How does a small protein grip a surface where an exposed strand edge needs hydrogen bonds, a neighbouring patch is greasy, and charged side chains line the rim? That is the problem posed by this site on a TOBE domain-containing protein from Streptomyces radicis.

Target sequence: MSYGVARTGNGWHITALNGVGVGQLVLDDRIRLRVGSHEIELRPPGAELVEGAVEGAGEGAAVAVELGMAPGLLRRVVAGVRVLDEGVLRVGFADGARLAAPSAAERVAWSLAVRGTAFFAPRPGGGLTVRLLN

Starting minibinder, 66 residues: QEDILEELLKRYGKKIYLHPDEDGDGPTFIAYVTYKKGGRIKRKILRLEPTDKTKFKNLKFEIEEL

Predicted structure:
Amino acid sequence: MSYGVARTGNGWHITALNGVGVGQLVLDDRIRLRVGSHEIELRPPGAELVEGAVEGAGEGAAVAVELGMAPGLLRRVVAGVRVLDEGVLRVGFADGARLAAPSAAERVAWSLAVRGTAFFAPRPGGGLTVRLLN
Amino acid sequence: QEDILEELLKRYGKKIYLHPDEDGDGPTFIAYVTYKKGGRIKRKILRLEPTDKTKFKNLKFEIEEL
């Protein structure tokens, strides 16, 4: 996969973050996940995490990604990232958890910075802004 | 006390940098909190240890200033 970012039929498949853990959070009115040199920014509300199946517990319910649960994202290893043309971010983690962030009608609800390669953000109201570097 | 991270943001400043505590057992974290005092930017380093390690929603922490 050249440069870790590839167009698909309905969006983008980002492999540049795969195998890298969430090593730092930067918390204010936003939740920024630093994944190596890359960054996922979430601006609550909207994003949700679904825990993967755990023996004896089953799959968890969706949990809003807000300040109170954000520390639970530390150390999780990214297994896959997809960005859809309608402005949806999806992140799969190696432990089976899944994060999803939808677009919002009147604000930018998330962004993804792939250091040195690309920047993605939803357009308020639907659609996707993509800036490829080089 | 429902959310210590909100209290820290209110008390100390606008931004918290949170890292895993590489020397701790389980989900222990190091928080760097910046704030202004007398016009200078200052920083506190806090160790946060969850009081209930079986919960991953609305975590509560014990705080140790380093």

Every structure and binding effect here is computed from models of the complex, and none is measured.

Initially, binder I16 and L18 pair their backbones with target L27 and L25, while the binder's helix leans on target L67 and P71. Each mutant is made from, and compared with, the best design so far, called the parent. Residues belong to the binder unless marked as the target's.

Q: What follows from H19T in the first strand, K53D and F56I in a loop, and F61Y in the fourth strand?

A: The mutant is predicted to bind more tightly and becomes the parent. F56 only grazes target M69, whereas the branched I56 rests against target E51 and M69, perhaps fitting better. T19 keeps contact with target Q24 but loses histidine's hydrogen bond, Y61 still meets target P71, and position 53 has no lasting contact. A backbone hydrogen bond to target R75 passes from G26 to T28. No substitution can be credited alone.

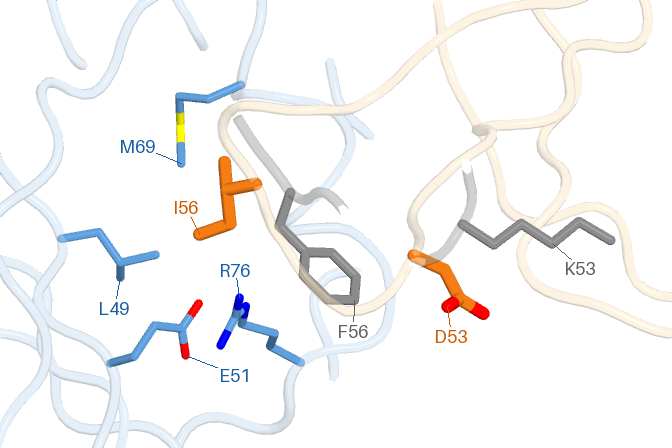
F56I and K53D with target L49, E51, M69 and R76; old side chains are gray, new ones orange and target residues blue. In every panel, a dashed line is a polar contact in that particular model; the description keeps to bonds found in a majority of the models.

Q: How do the helix substitutions L5I and L9F fare, with G38D and D52N in loops?

A: Predicted affinity is higher, and all four are kept. I5 and F9 retain the leucines' contacts and both also reach target L27, plausibly burying more nonpolar surface. Neither loop position steadily touches the target.

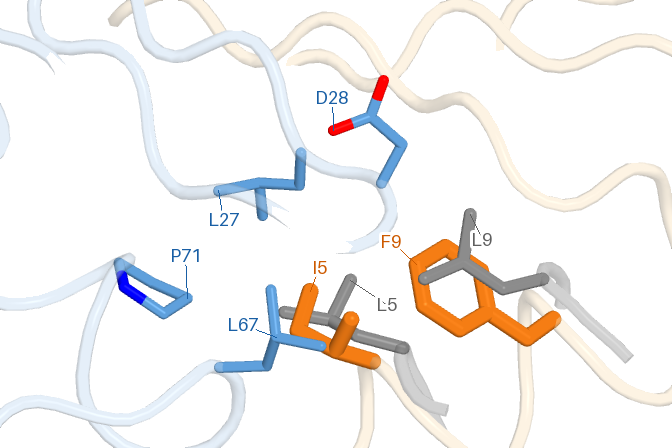
L5I and L9F with target L27, D28, L67 and P71.

Q: What about F9R and I56M, with Y17V and P20Y in the first strand?

A: This mutant underperforms in silico and is dropped. R9 hydrogen-bonds to the backbone of target D28 but leaves target L27, possibly a poor trade. Y20 loses target L74, and T28 loses its bond to target R75. V17 adds target Q24, while M56 exchanges target M69 for P71.

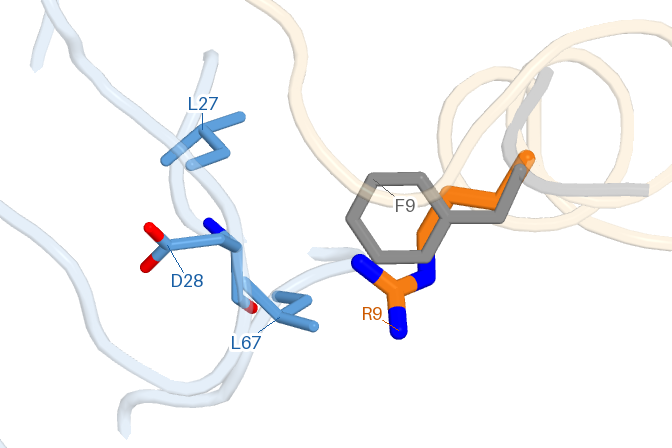
F9R with target L27, D28 and L67.

Q: What do I5A, F9K, L18W and Y61H do?

A: By the model, binding becomes far less likely, so the parent stays. No reliable placement emerges from which to read contacts. Shrinking I5 and charging position 9 probably uncover target L27 and L67, and tryptophan may crowd the space L18 fills.

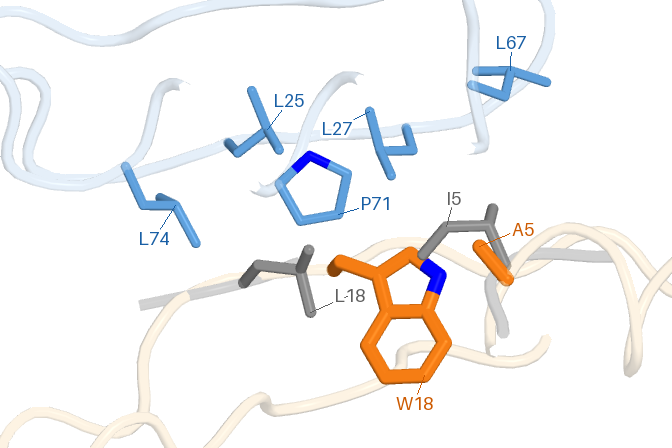
L18W and I5A with target L25, L27, L67, P71 and L74.

Q: Suppose the first strand takes I16K, T19I and P20Y, and the next loop P27T?

A: Predicted binding is much weaker, and the mutant is discarded. The model cannot settle on a complex. In the parent, this stretch pairs with the target strand and sets P20 against target L74 and R75, so losing proline's rigid ring is one possible cause.

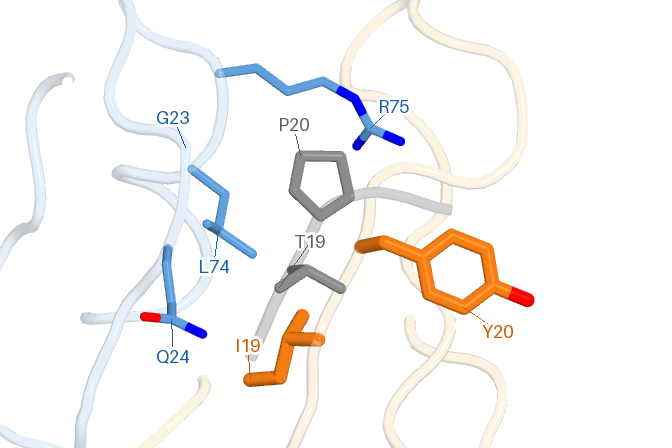
T19I and P20Y, overlaid on the parent's pose, with target G23, Q24, L74 and R75.

Q: What is the effect of I5V, F9Y, L18F and I56W?

A: They are predicted to destabilize the complex greatly and are dropped. Y9 bonds to the backbone of target D28 but gives up target L27 and L67, and W56 loses isoleucine's hold on target M69 and G72. V5 adds target G68, while F18 keeps its strand pairing and adds target L74. Touching more residues need not mean fitting better.

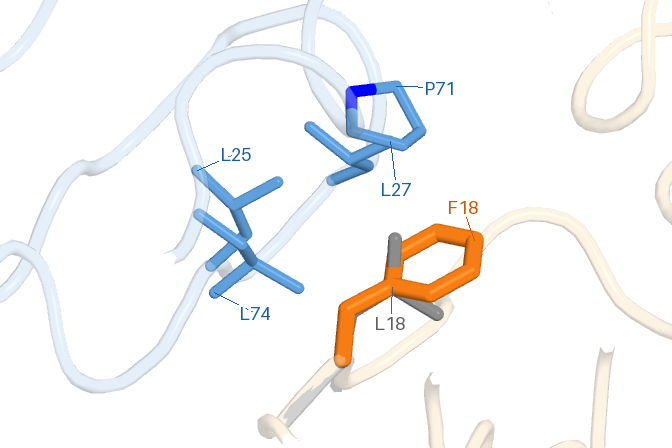
L18F with target L25, L27, P71 and L74.

Q: What does K15R, in the first strand, do alone?

A: Predicted affinity is about the same, so K15 stays. Arginine adds a salt bridge to target D28 but, like lysine, sits near positive target R32. The cost of taking charges out of water may cancel the gain.

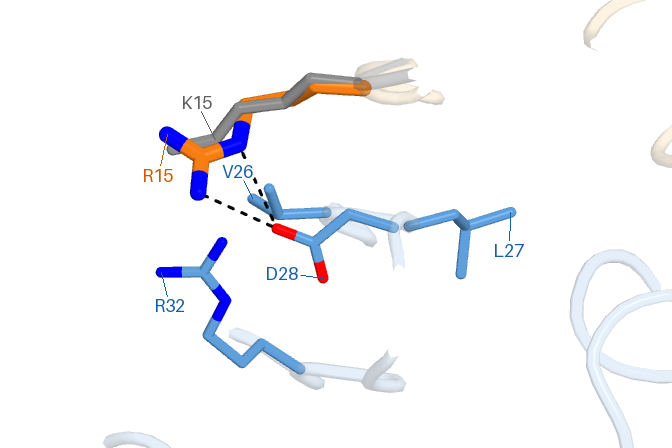
K15R with target V26, L27, D28 and R32.

Q: How do loop substitution K14R, Y17H, P20L and second-strand F29Y fare?

A: The mutant is predicted to bind more weakly and is set aside. L20 loses target L74, L18 shifts from target L27 to L74, and T28 loses its bond to target R75. A new salt bridge from E22 to that arginine apparently cannot compensate. H17 and Y29 keep their predecessors' partners, and R14 remains peripheral.

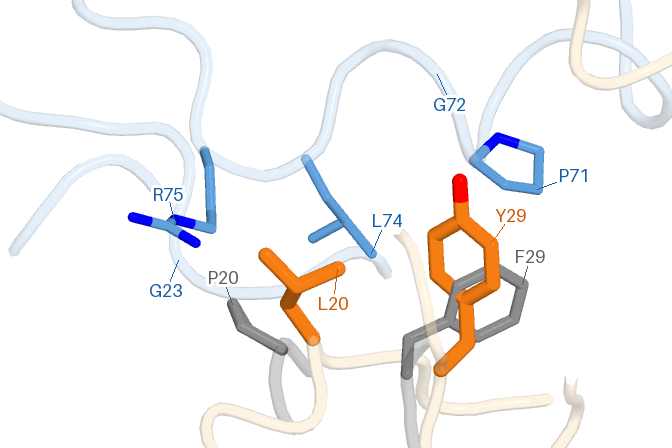
F29Y and P20L with target G23, P71, G72, L74 and R75.

Q: What if K15R comes with T19E and the loop substitutions D3N and D23S?

A: It matches the parent in silico and is not kept. R15 bridges to target D28 and E19 hydrogen-bonds to target Q24, while N3 stays against target G68 and S23 makes no lasting contact. Water may compete well for these polar groups.

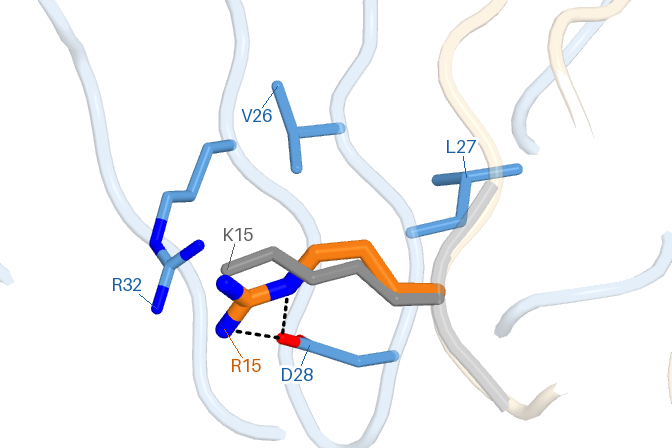
K15R in this combination, with target V26, D28 and R32.

Q: What comes of I5T and Y61F, with P27K and K57G in loops?

A: Predicted affinity is lower, so the parent stands. T5 hydrogen-bonds to the backbone of target L67 but no longer covers target L27 and P71, suggesting that isoleucine's nonpolar bulk is worth more. The other three positions only brush the target, before and after.

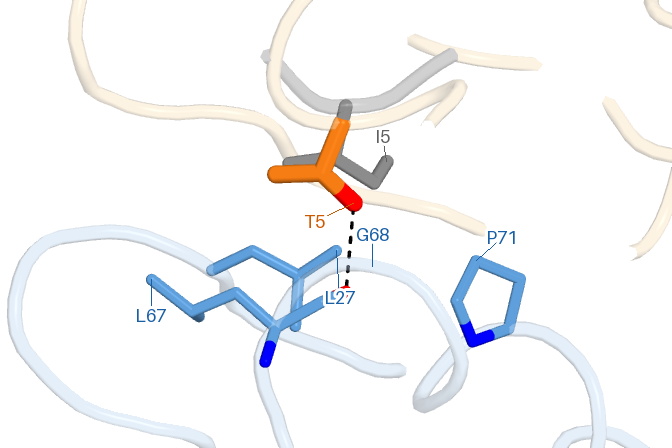
I5T with target L27, L67, G68 and P71.

Q: How does the helix substitution E6Y fare with F29I and K57E?

A: The trio is predicted to stabilize the complex and is carried forward. Y6 reaches target L67, where glutamate has no steady contact. I29 keeps target P71 and L74, and E57 settles against target V63 and M69. Elsewhere, I56 gains target L49 and L73, and P27 gains a backbone bond to target R75. The smaller residue at 29 may let the loops sit closer, though its effect is not isolated.

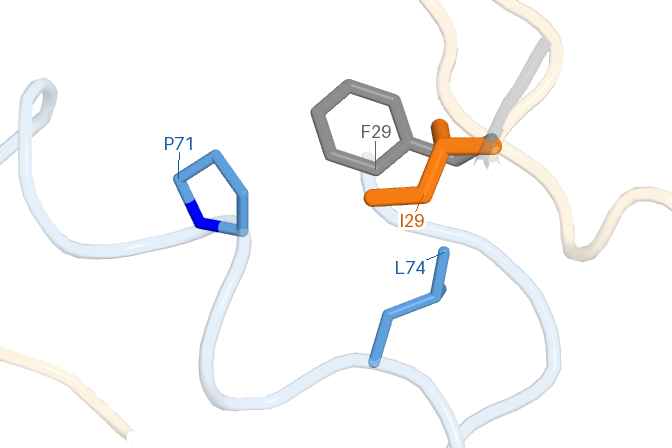
F29I with target P71 and L74.

Q: What happens with Y6D, K14M and P20V?

A: The mutant underperforms badly in silico and is dropped. No dependable binding geometry is found. Y6D puts a charge where a ring meets target L67, and P20V removes the proline lying against target G23, L74 and R75. Either may matter more than the change at peripheral K14.

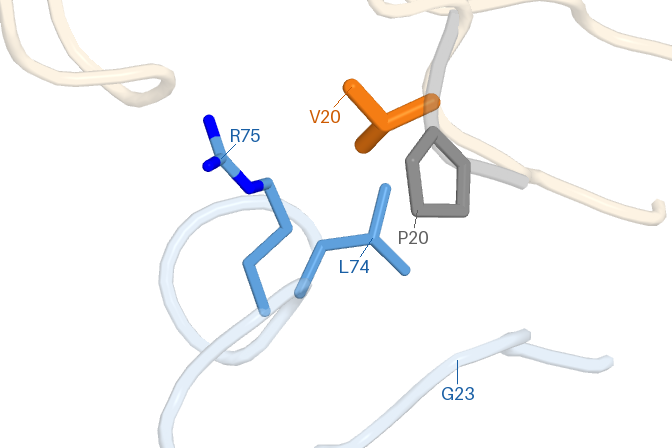
P20V with target G23, L74 and R75.

Q: What does K15R do in the present parent?

A: Predicted binding is essentially unchanged, and lysine stays. Again the salt bridge to target D28 forms, with target R32 still close by.

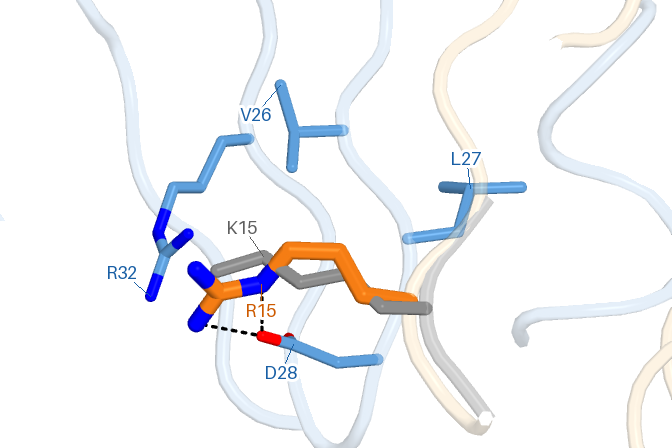
K15R in this parent, with target V26, D28 and R32.

Q: What about T34I alone, in the second strand?

A: It outperforms the parent in silico and replaces it. The contacts do not explain why: neither residue steadily touches the target, while F9 loses target L27 and K15 loses target V26. Isoleucine might support the binder's own fold.

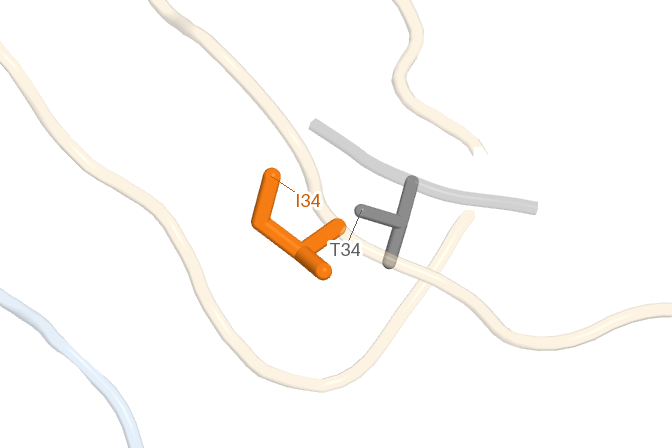
T34I, with no target residue near enough to draw.

Q: What follows from K15A, L18Q, I56M and E57Q?

A: The model finds this mutant far less likely to bind, and it is discarded. With no trustworthy complex, causes are conjecture. Glutamine would bring a polar amide among target L25, L27 and P71, and changing I56 and E57 may loosen the loop around target M69.

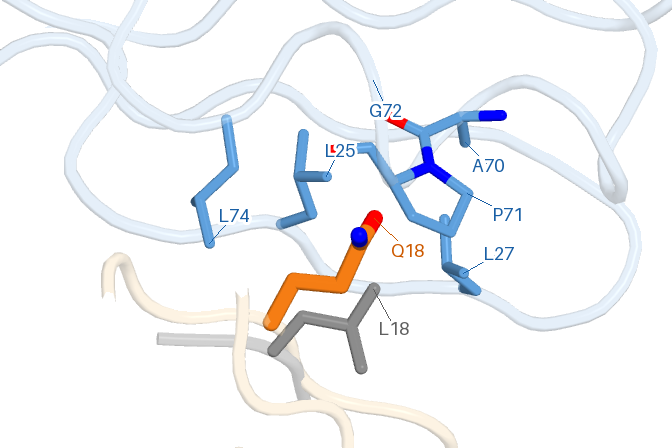
L18Q, overlaid on the parent's pose, with target L25, L27, P71 and L74.

Q: What does the loop substitution T28I do alone?

A: Predicted affinity is far lower, so T28 stays. The backbone hydrogen bonds from positions 27 and 28 to target R75 both disappear, despite added packing by Y6, F9 and K15. Threonine probably helps shape the loop so that its backbone meets the arginine.

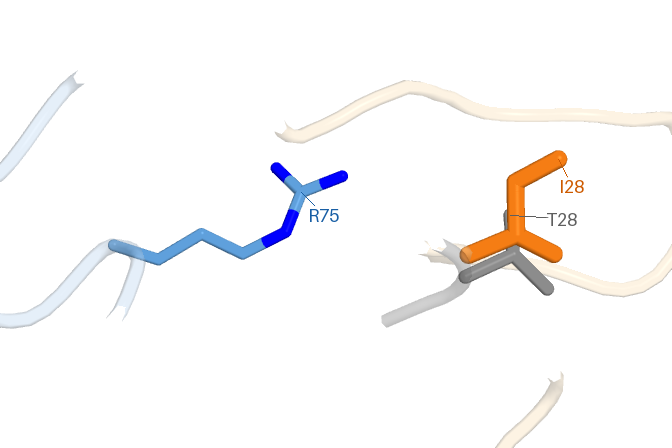
T28I with target R75.

Q: How do F9V and Y17I fare with the loop substitutions D21N and E57R?

A: The mutant is predicted to bind more weakly and is not kept. V9 touches target L27 and L67 and I17 adds target Q24, but I5 loses target L27, L67 and G68. R57 gives up glutamate's close fit against target V63 and M69, and position 21 stays marginal. The losses seem to outweigh the gains.

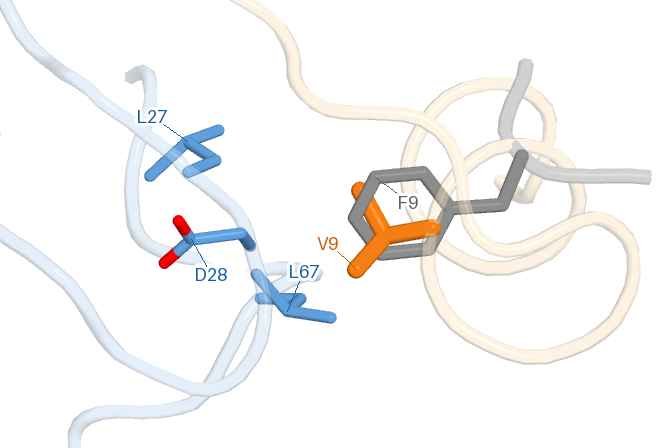
F9V with target L27, D28 and L67.

The best design overall is the T34I mutant, predicted to bind far more tightly than the start. It also carries L5I, E6Y, L9F, H19T, F29I, G38D, D52N, K53D, F56I, K57E and F61Y.

Final sequence: QEDIIYELFKRYGKKIYLTPDEDGDGPTIIAYVIYKKDGRIKRKILRLEPTNDTKIENLKYEIEEL

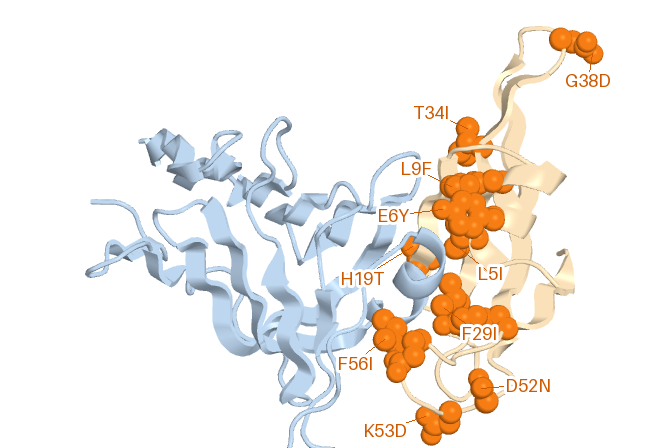
The final complex, with the target pale blue, the binder pale orange and side chains that differ from the start as orange spheres.

For this target, the predictions favor a strand paired through I16 and L18, with medium-sized aliphatic side chains around it: I5, L18 and I29 around target P71, and I56 by target M69. They also favor phenylalanine at 9, tyrosine at 6, glutamate at 57, proline at 20 against target L74, and a loop that offers its backbone to target R75. Most of these preferences are inferred from grouped substitutions; only threonine over isoleucine at 28, and the reverse at 34, are shown singly.

The predictions disfavor combinations that put polar or smaller residues at 5 and 9, put aromatic or polar residues at 18, or replace P20 or I56. An extra salt bridge to target D28 brings no clear predicted gain.